Substitutions in a minibinder against archaeal ribosomal protein eL20

Target, large ribosomal subunit protein eL20 from Archaea: MLSIYRVSGKFRMGEFIQKFSIEVIAENEDKAKEYTYSILGSKHKVKRYHIWIQDIQKISPDEAEDPRVAFKYKLLTEGQIVQ

Starting binder: GEGEGEEEEERLTAAILLDALEKNPPTDDESIEESAKAILRAMRRMSPSVARELSDRALAIFRRSVPEDMVEVIEEVFELVIREQ

In silico complex, binder last:
Amino acid sequence: MLSIYRVSGKFRMGEFIQKFSIEVIAENEDKAKEYTYSILGSKHKVKRYHIWIQDIQKISPDEAEDPRVAFKYKLLTEGQIVQ
Amino acid sequence: GEGEGEEEEERLTAAILLDALEKNPPTDDESIEESAKAILRAMRRMSPSVARELSDRALAIFRRSVPEDMVEVIEEVFELVIREQ
């Protein structure tokens, strides 16, 4: 069962610490963490040990702030219904 | 045979969906979502080769009227569905 997770924390980029808050779709918290590391690592070219996840919250689709995540969630879940 | 007839029916379904999409391209979020979901449901009932053809042609139509960031999400989901078959 897929859920939307809001993941927040900090990462080191050079000499600066940056805050992050992202929304990811995942089967569970462990997968949500893995996707978060992958997204930030790819986007900011930071190593996993320089990413500190501080909060993970499962949220309803209606609470999603990222419209692309809300849209993707609807496609993945509602597009699977066969009638 | 029966196997060849199934792919022919799949291609006919794809043609009907693509024709409808071409004649009335979606422009608002709700119609984009509904159109993408309709294509996804059809793809799940098709062979991988027909599904990929439908995906490629539907995305080409979406690119004409749908914001690129939404097209990127649709493309990602279409690819996931094809791989899982």

All structures and binding outcomes described here were predicted by computation, and none was measured.

Mutant 1. The swap p.Glu33Asp was expected to reduce affinity relative to the starting binder, the first parent sequence. Glu33, in binder helix 2, had rested against target Phe71, whereas the mutant could not be placed reliably on the target. Aspartate keeps the charge but is one methylene shorter, which may have left it poorly positioned beside the ring.

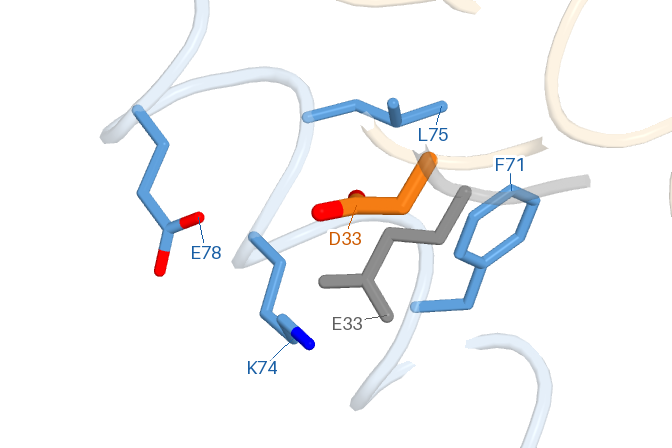
Binder swap p.Glu33Asp near target Phe71, Lys74, Leu75 and Glu78, with the old side chain in gray, the new in orange and target residues in blue. Dashes in these pictures mark polar contacts in a single prediction; the text counts only contacts that most of the models share.

Mutant 2. With p.Glu33Lys, the binder scored far below the parent sequence. Again no dependable binding mode emerged to replace the one in which Glu33 met target Phe71. Reversing the charge near target Lys74 may have introduced repulsion, although no contact confirmed this.

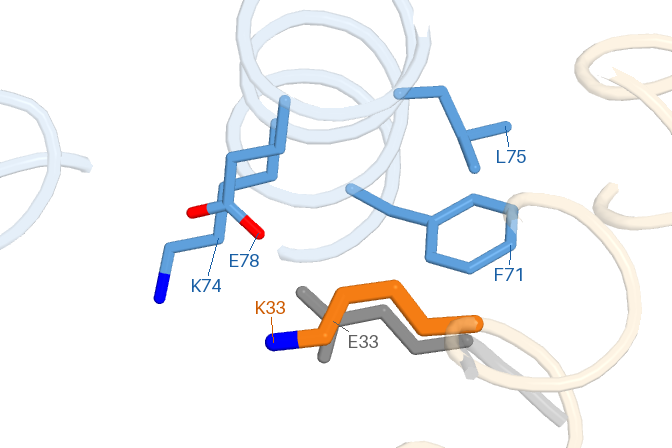
Binder swap p.Glu33Lys beside target Phe71, Lys74, Leu75 and Glu78.

Mutant 3. The swap p.Lys37Val was expected to enhance affinity. In helix 2, binder Lys37 had both lain against target Glu78 and formed a salt bridge with it; valine kept only the packing. An exposed ion pair often contributes little, and a compact nonpolar group may have fitted better than a long, flexible one. Val37 was carried forward.

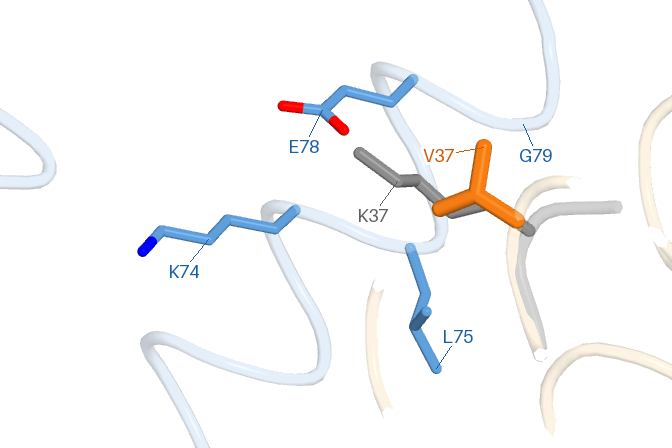
Binder swap p.Lys37Val with target Lys74, Leu75, Glu78 and Gly79.

Mutant 4. Introducing p.Glu84Leu left predicted affinity essentially unchanged. Near the end of binder helix 4, glutamate had only grazed target Gln80, and leucine only grazed target Ile81. Neither appeared to engage the target's terminal loop usefully, and the swap was not kept.

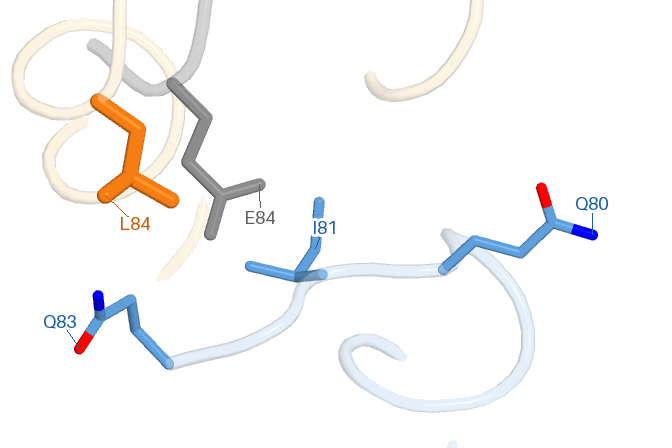
Binder swap p.Glu84Leu near target Gln80, Ile81 and Gln83.

Mutant 5. At the same position, p.Glu84Gln scored above the parent sequence. Glutamine replaced the marginal contact with a hydrogen bond to the backbone of target Val82. Binder Arg44 also gained a hydrogen bond to target Gln80 and packing against target Ile81, while binder Glu76 gained a salt bridge to target Arg68. Unlike glutamate or leucine, an amide can donate a hydrogen bond, which may have helped secure the loop. Gln84 joined the parent sequence.

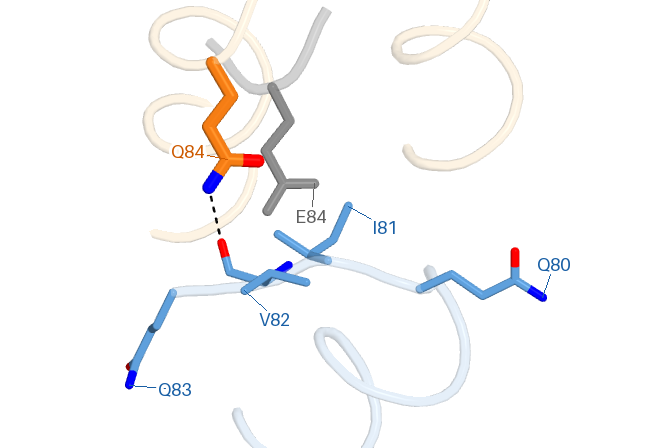
Binder swap p.Glu84Gln alongside target Gln80, Ile81, Val82 and Gln83.

Mutant 6. The combination p.Val37Leu + p.Leu40Met + p.Glu72Tyr + p.Gln84Ala was expected to reduce affinity. Both helix 2 swaps kept their partners: target Leu75 and Glu78 for position 37, and Leu75 for position 40. In helix 4, Tyr72 gave up a salt bridge to target Arg68, and Ala84 gave up the bond to target Val82. Binder Arg41 and Arg44 also lost hydrogen bonds. These polar losses probably outweighed gains elsewhere, including a salt bridge from binder Glu33 to target Lys74, but no single swap could be blamed.

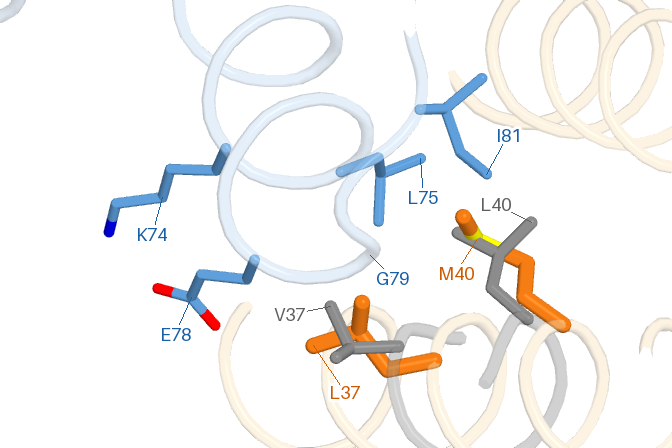
Binder swaps p.Val37Leu + p.Leu40Met with target Lys74, Leu75, Glu78, Gly79 and Ile81.

Mutant 7. For p.Val77Gln, a large reduction in affinity was expected. Val77, in binder helix 4, had nestled against target Lys72, Leu75 and Leu76, and the mutant had no trustworthy docked position. A longer, polar side chain was probably hard to accommodate against two leucines, which offer an amide no side-chain hydrogen-bonding partners.

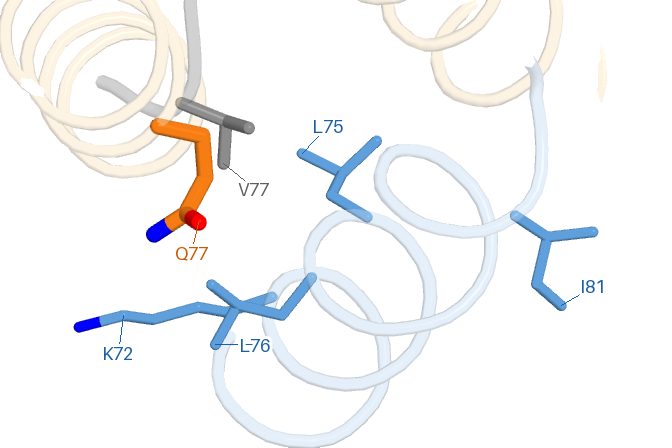
Binder swap p.Val77Gln facing target Lys72, Leu75, Leu76 and Ile81.

Mutant 8. The p.Glu76Tyr binder scored below the parent sequence. Glu76 in helix 4 had formed salt bridges with target Arg68 and Lys72, whereas tyrosine merely leaned on Lys72. Aromatic packing was apparently a poor substitute for a negative charge beside these basic residues.

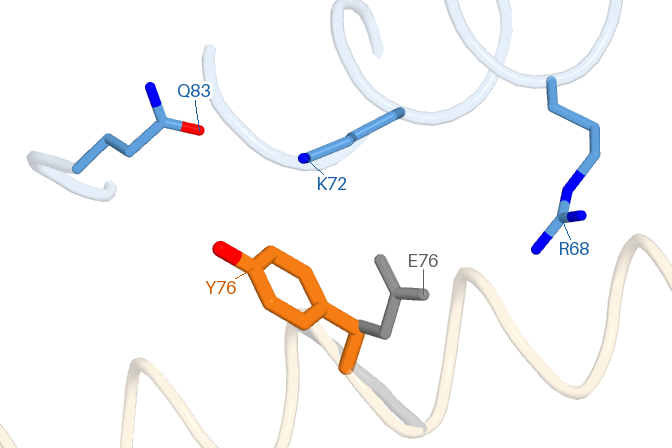
Binder swap p.Glu76Tyr near target Arg68, Lys72 and Gln83.

Mutant 9. Together, p.Glu2Pro + p.Leu40Ile + p.Ile74Met + p.Val81Ala were expected to enhance affinity. Binder Leu40 had packed only on target Leu75, while isoleucine also reached target Gly79 and Ile81. In helix 4, Met74 stayed on target Phe71 and Ala81 on target Ile81; position 2, in helix 1, made no lasting contact either way. Binder Ile32 and Glu33 gained packing on Phe71, and Glu33 paired with target Lys74, although binder Glu76 lost its bridge to target Arg68. Broader nonpolar contact was a plausible explanation, but the swaps were not separated. All four were carried forward.

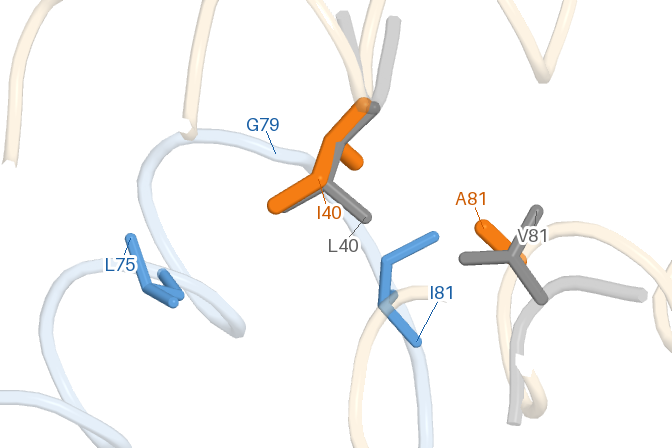
Binder swaps p.Leu40Ile + p.Val81Ala with target Leu75, Gly79 and Ile81.

Mutant 10. The set p.Ile40Glu + p.Glu76Met + p.Val77Thr + p.Gln84Lys scored far below the parent sequence. No reliable complex was obtained. The swaps put a charge and a hydroxyl where binder Ile40 and Val77 had covered target Leu75, removed the acid paired with target Lys72, and replaced the amide bonded to target Val82. Any of these could have contributed.

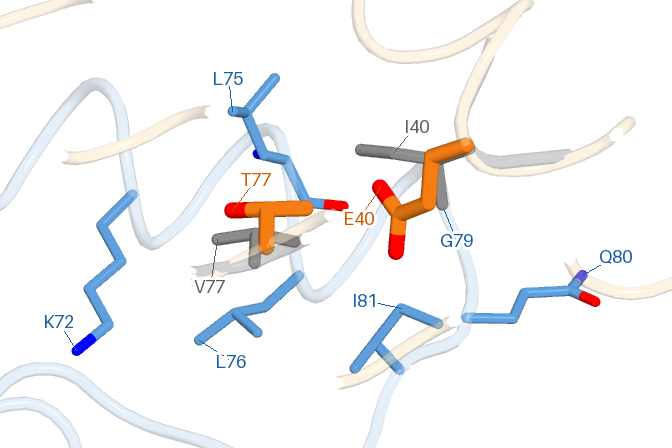
Binder swaps p.Val77Thr + p.Ile40Glu, laid onto the parent's pose, with target Lys72, Leu75, Leu76, Gly79, Gln80 and Ile81.

Mutant 11. Combining p.Arg44His + p.Met70Val + p.Leu80Phe was expected to reduce affinity greatly. In binder helix 2, His44 bonded to the backbone of target Gly79, where arginine had engaged target Gln80 and Ile81. In helix 4, Val70 remained on target Phe71, but Phe80 met target Leu76 instead of Ile81. Binder Gln84 also lost hold of target Val82. The pattern suggested a loosened grip on the terminal loop, without singling out one swap.

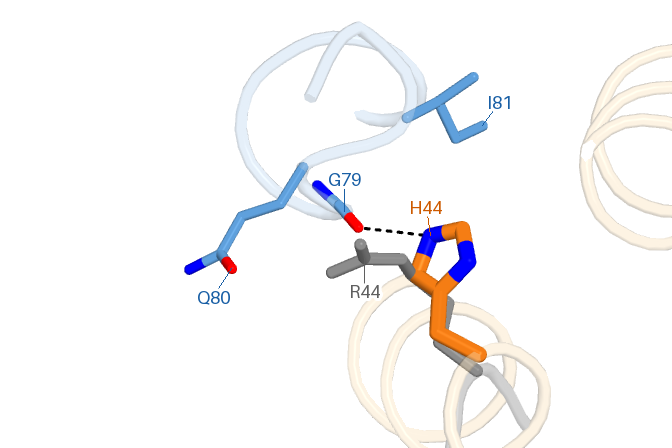
Binder swap p.Arg44His beside target Gly79, Gln80 and Ile81.

Mutant 12. The swap p.Glu9Gly scored about level with the parent sequence. Neither residue at this helix 1 position made steady contact with the target, consistent with the lack of effect. Glu9 was retained.

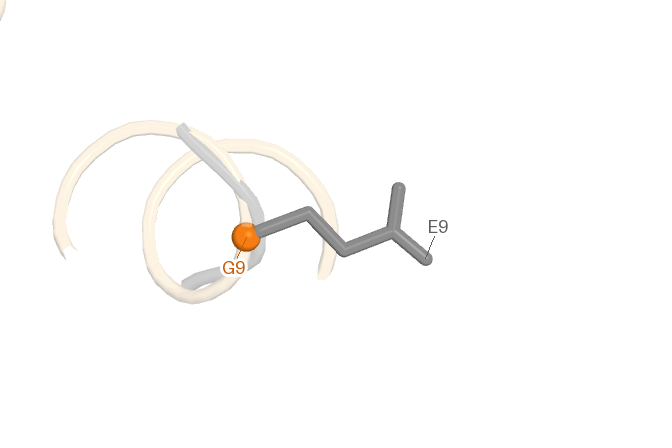
Binder swap p.Glu9Gly, with no target residue near enough to draw.

Mutant 13. With p.Ile32Val + p.Met70Val + p.Met74Asp + p.Glu76Ala, predicted affinity fell steeply. The mutant's position on the target was uncertain. Binder Ile32, Met70 and Met74 had all touched target Phe71; two became smaller and the third charged, while alanine removed the acid paired with target Lys72. Burying aspartate beside an aromatic ring was a likely cost, though it was not tested alone.

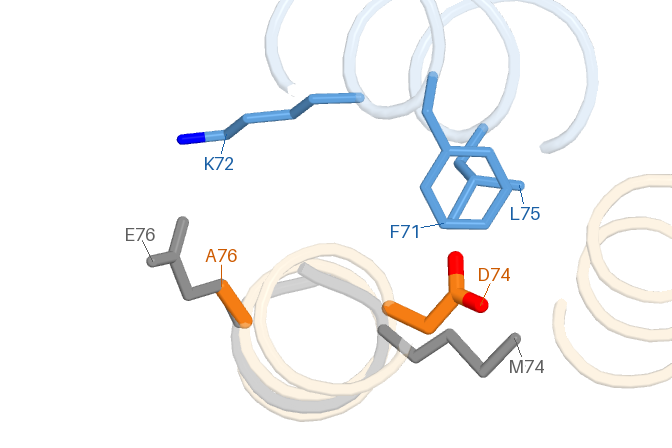
Binder swaps p.Met74Asp + p.Glu76Ala, laid onto the parent's pose, with target Phe71, Lys72 and Leu75.

Mutant 14. The combination p.Glu33Gly + p.Ala36Ser + p.Met70Ile scored above the parent sequence. Gly33 surrendered the packing on target Phe71 and Lys74 and the salt bridge to the latter, keeping only faint contacts. Ser36 in helix 2 stayed against target Leu75, and Ile70 added target Arg68 to its contact with Phe71. Binder Val37 now reached target Lys74, and binder Val77 reached target Ile81. Removing the side chain at 33 may have allowed closer seating, but the credit could not be divided. All three swaps entered the parent sequence.

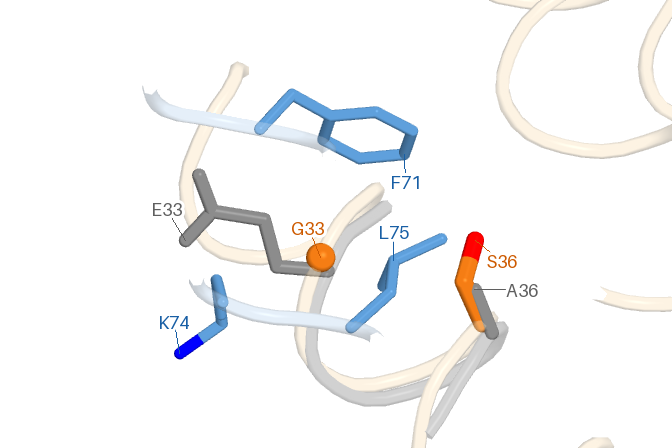
Binder swaps p.Glu33Gly + p.Ala36Ser with target Phe71, Lys74 and Leu75.

Mutant 15. A large drop in affinity was expected from p.Ser36Ala + p.Asp69Asn + p.Val73Met + p.Gln84Met. Ala36 still met target Leu75, and Met73 in helix 4 still met target Arg68, Phe71 and Lys72. However, neutral Asn69 only brushed Arg68, against which aspartate had packed, and Met84 lost the hydrogen bond to target Val82. The contacts just gained by binder Val37, Ile70 and Val77 disappeared, suggesting a looser fit overall. The swaps were discarded.

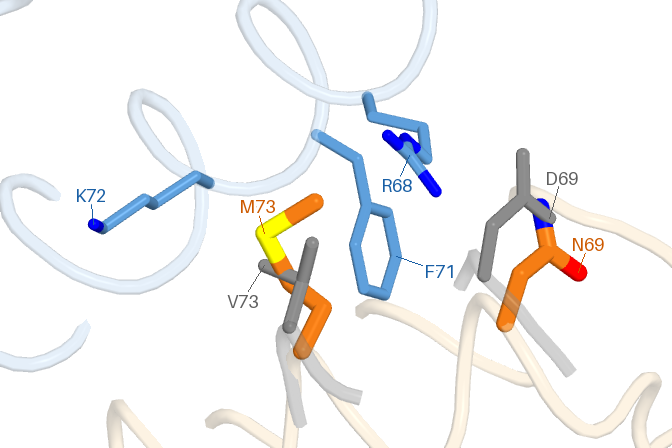
Binder swaps p.Val73Met + p.Asp69Asn near target Arg68, Phe71 and Lys72.

Mutant 16. The set p.Gly33Tyr + p.Ile40Leu + p.Ile70Met + p.Gln84Glu scored far below the parent sequence. Tyr33 packed against target Phe71, Lys74 and Glu78, and binder Arg41 gained a salt bridge to Glu78. Yet Leu40 no longer reached target Gly79 or Ile81, Met70 exchanged target Arg68 for Pro67, and Glu84 lacked the bond to target Val82. Binder Val37 and Val77 also lost contacts. The bulky ring may have held the helices apart, although the three accompanying reversions could also explain the result.

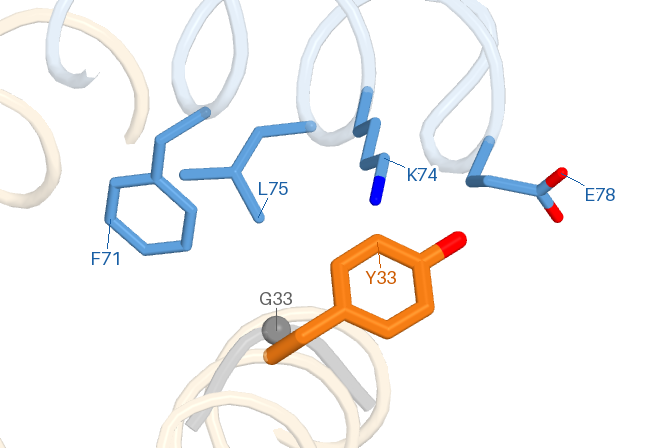
Binder swap p.Gly33Tyr with target Phe71, Lys74, Leu75 and Glu78.

Mutant 14 was the best design overall, scoring far above the starting binder with a confidently predicted interface. It carried p.Glu2Pro + p.Glu33Gly + p.Ala36Ser + p.Lys37Val + p.Leu40Ile + p.Met70Ile + p.Ile74Met + p.Val81Ala + p.Glu84Gln.

Final binder: GPGEGEEEEERLTAAILLDALEKNPPTDDESIGESSVAIIRAMRRMSPSVARELSDRALAIFRRSVPEDIVEVMEEVFELAIRQQ

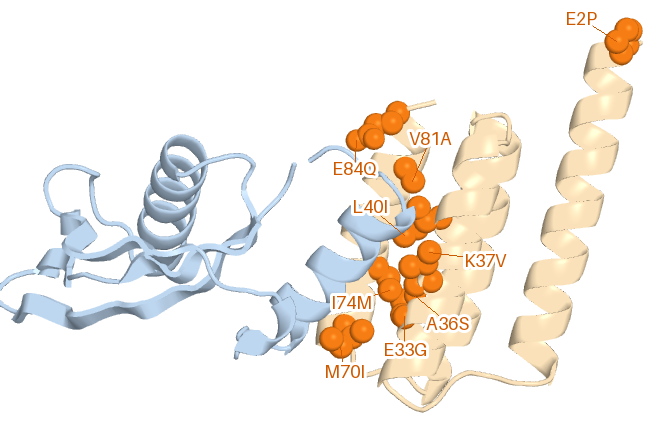
The final complex, with the target in pale blue, the binder in pale orange and side chains that differ from the start as orange spheres.

The predictions favored a mostly nonpolar face on binder helices 2 and 4. Binder Ile32, Ile70, Val73 and Met74 surrounded target Phe71; binder Ser36, Val37, Ile40 and Val77 covered target Leu75; and binder Ile40, Val77, Leu80 and Ala81 met target Ile81. Single swaps supported valine at 37 and 77, whereas Gly33, Ser36, Ile40 and Ile70 were supported only in combinations.

Around this core, the predictions favored an acid at binder position 76 for target Lys72 and glutamine at 84 for the backbone of target Val82. The best design also kept binder Asp69 against target Arg68, with binder Arg41 and Arg44 bonded to the target's Glu78 backbone and Gln80, respectively. The predictions argued against aspartate or lysine at binder position 33, glutamine at 77 and tyrosine at 76. Less directly, they disfavored charges at 40 or 74 and combinations that released the target's terminal loop.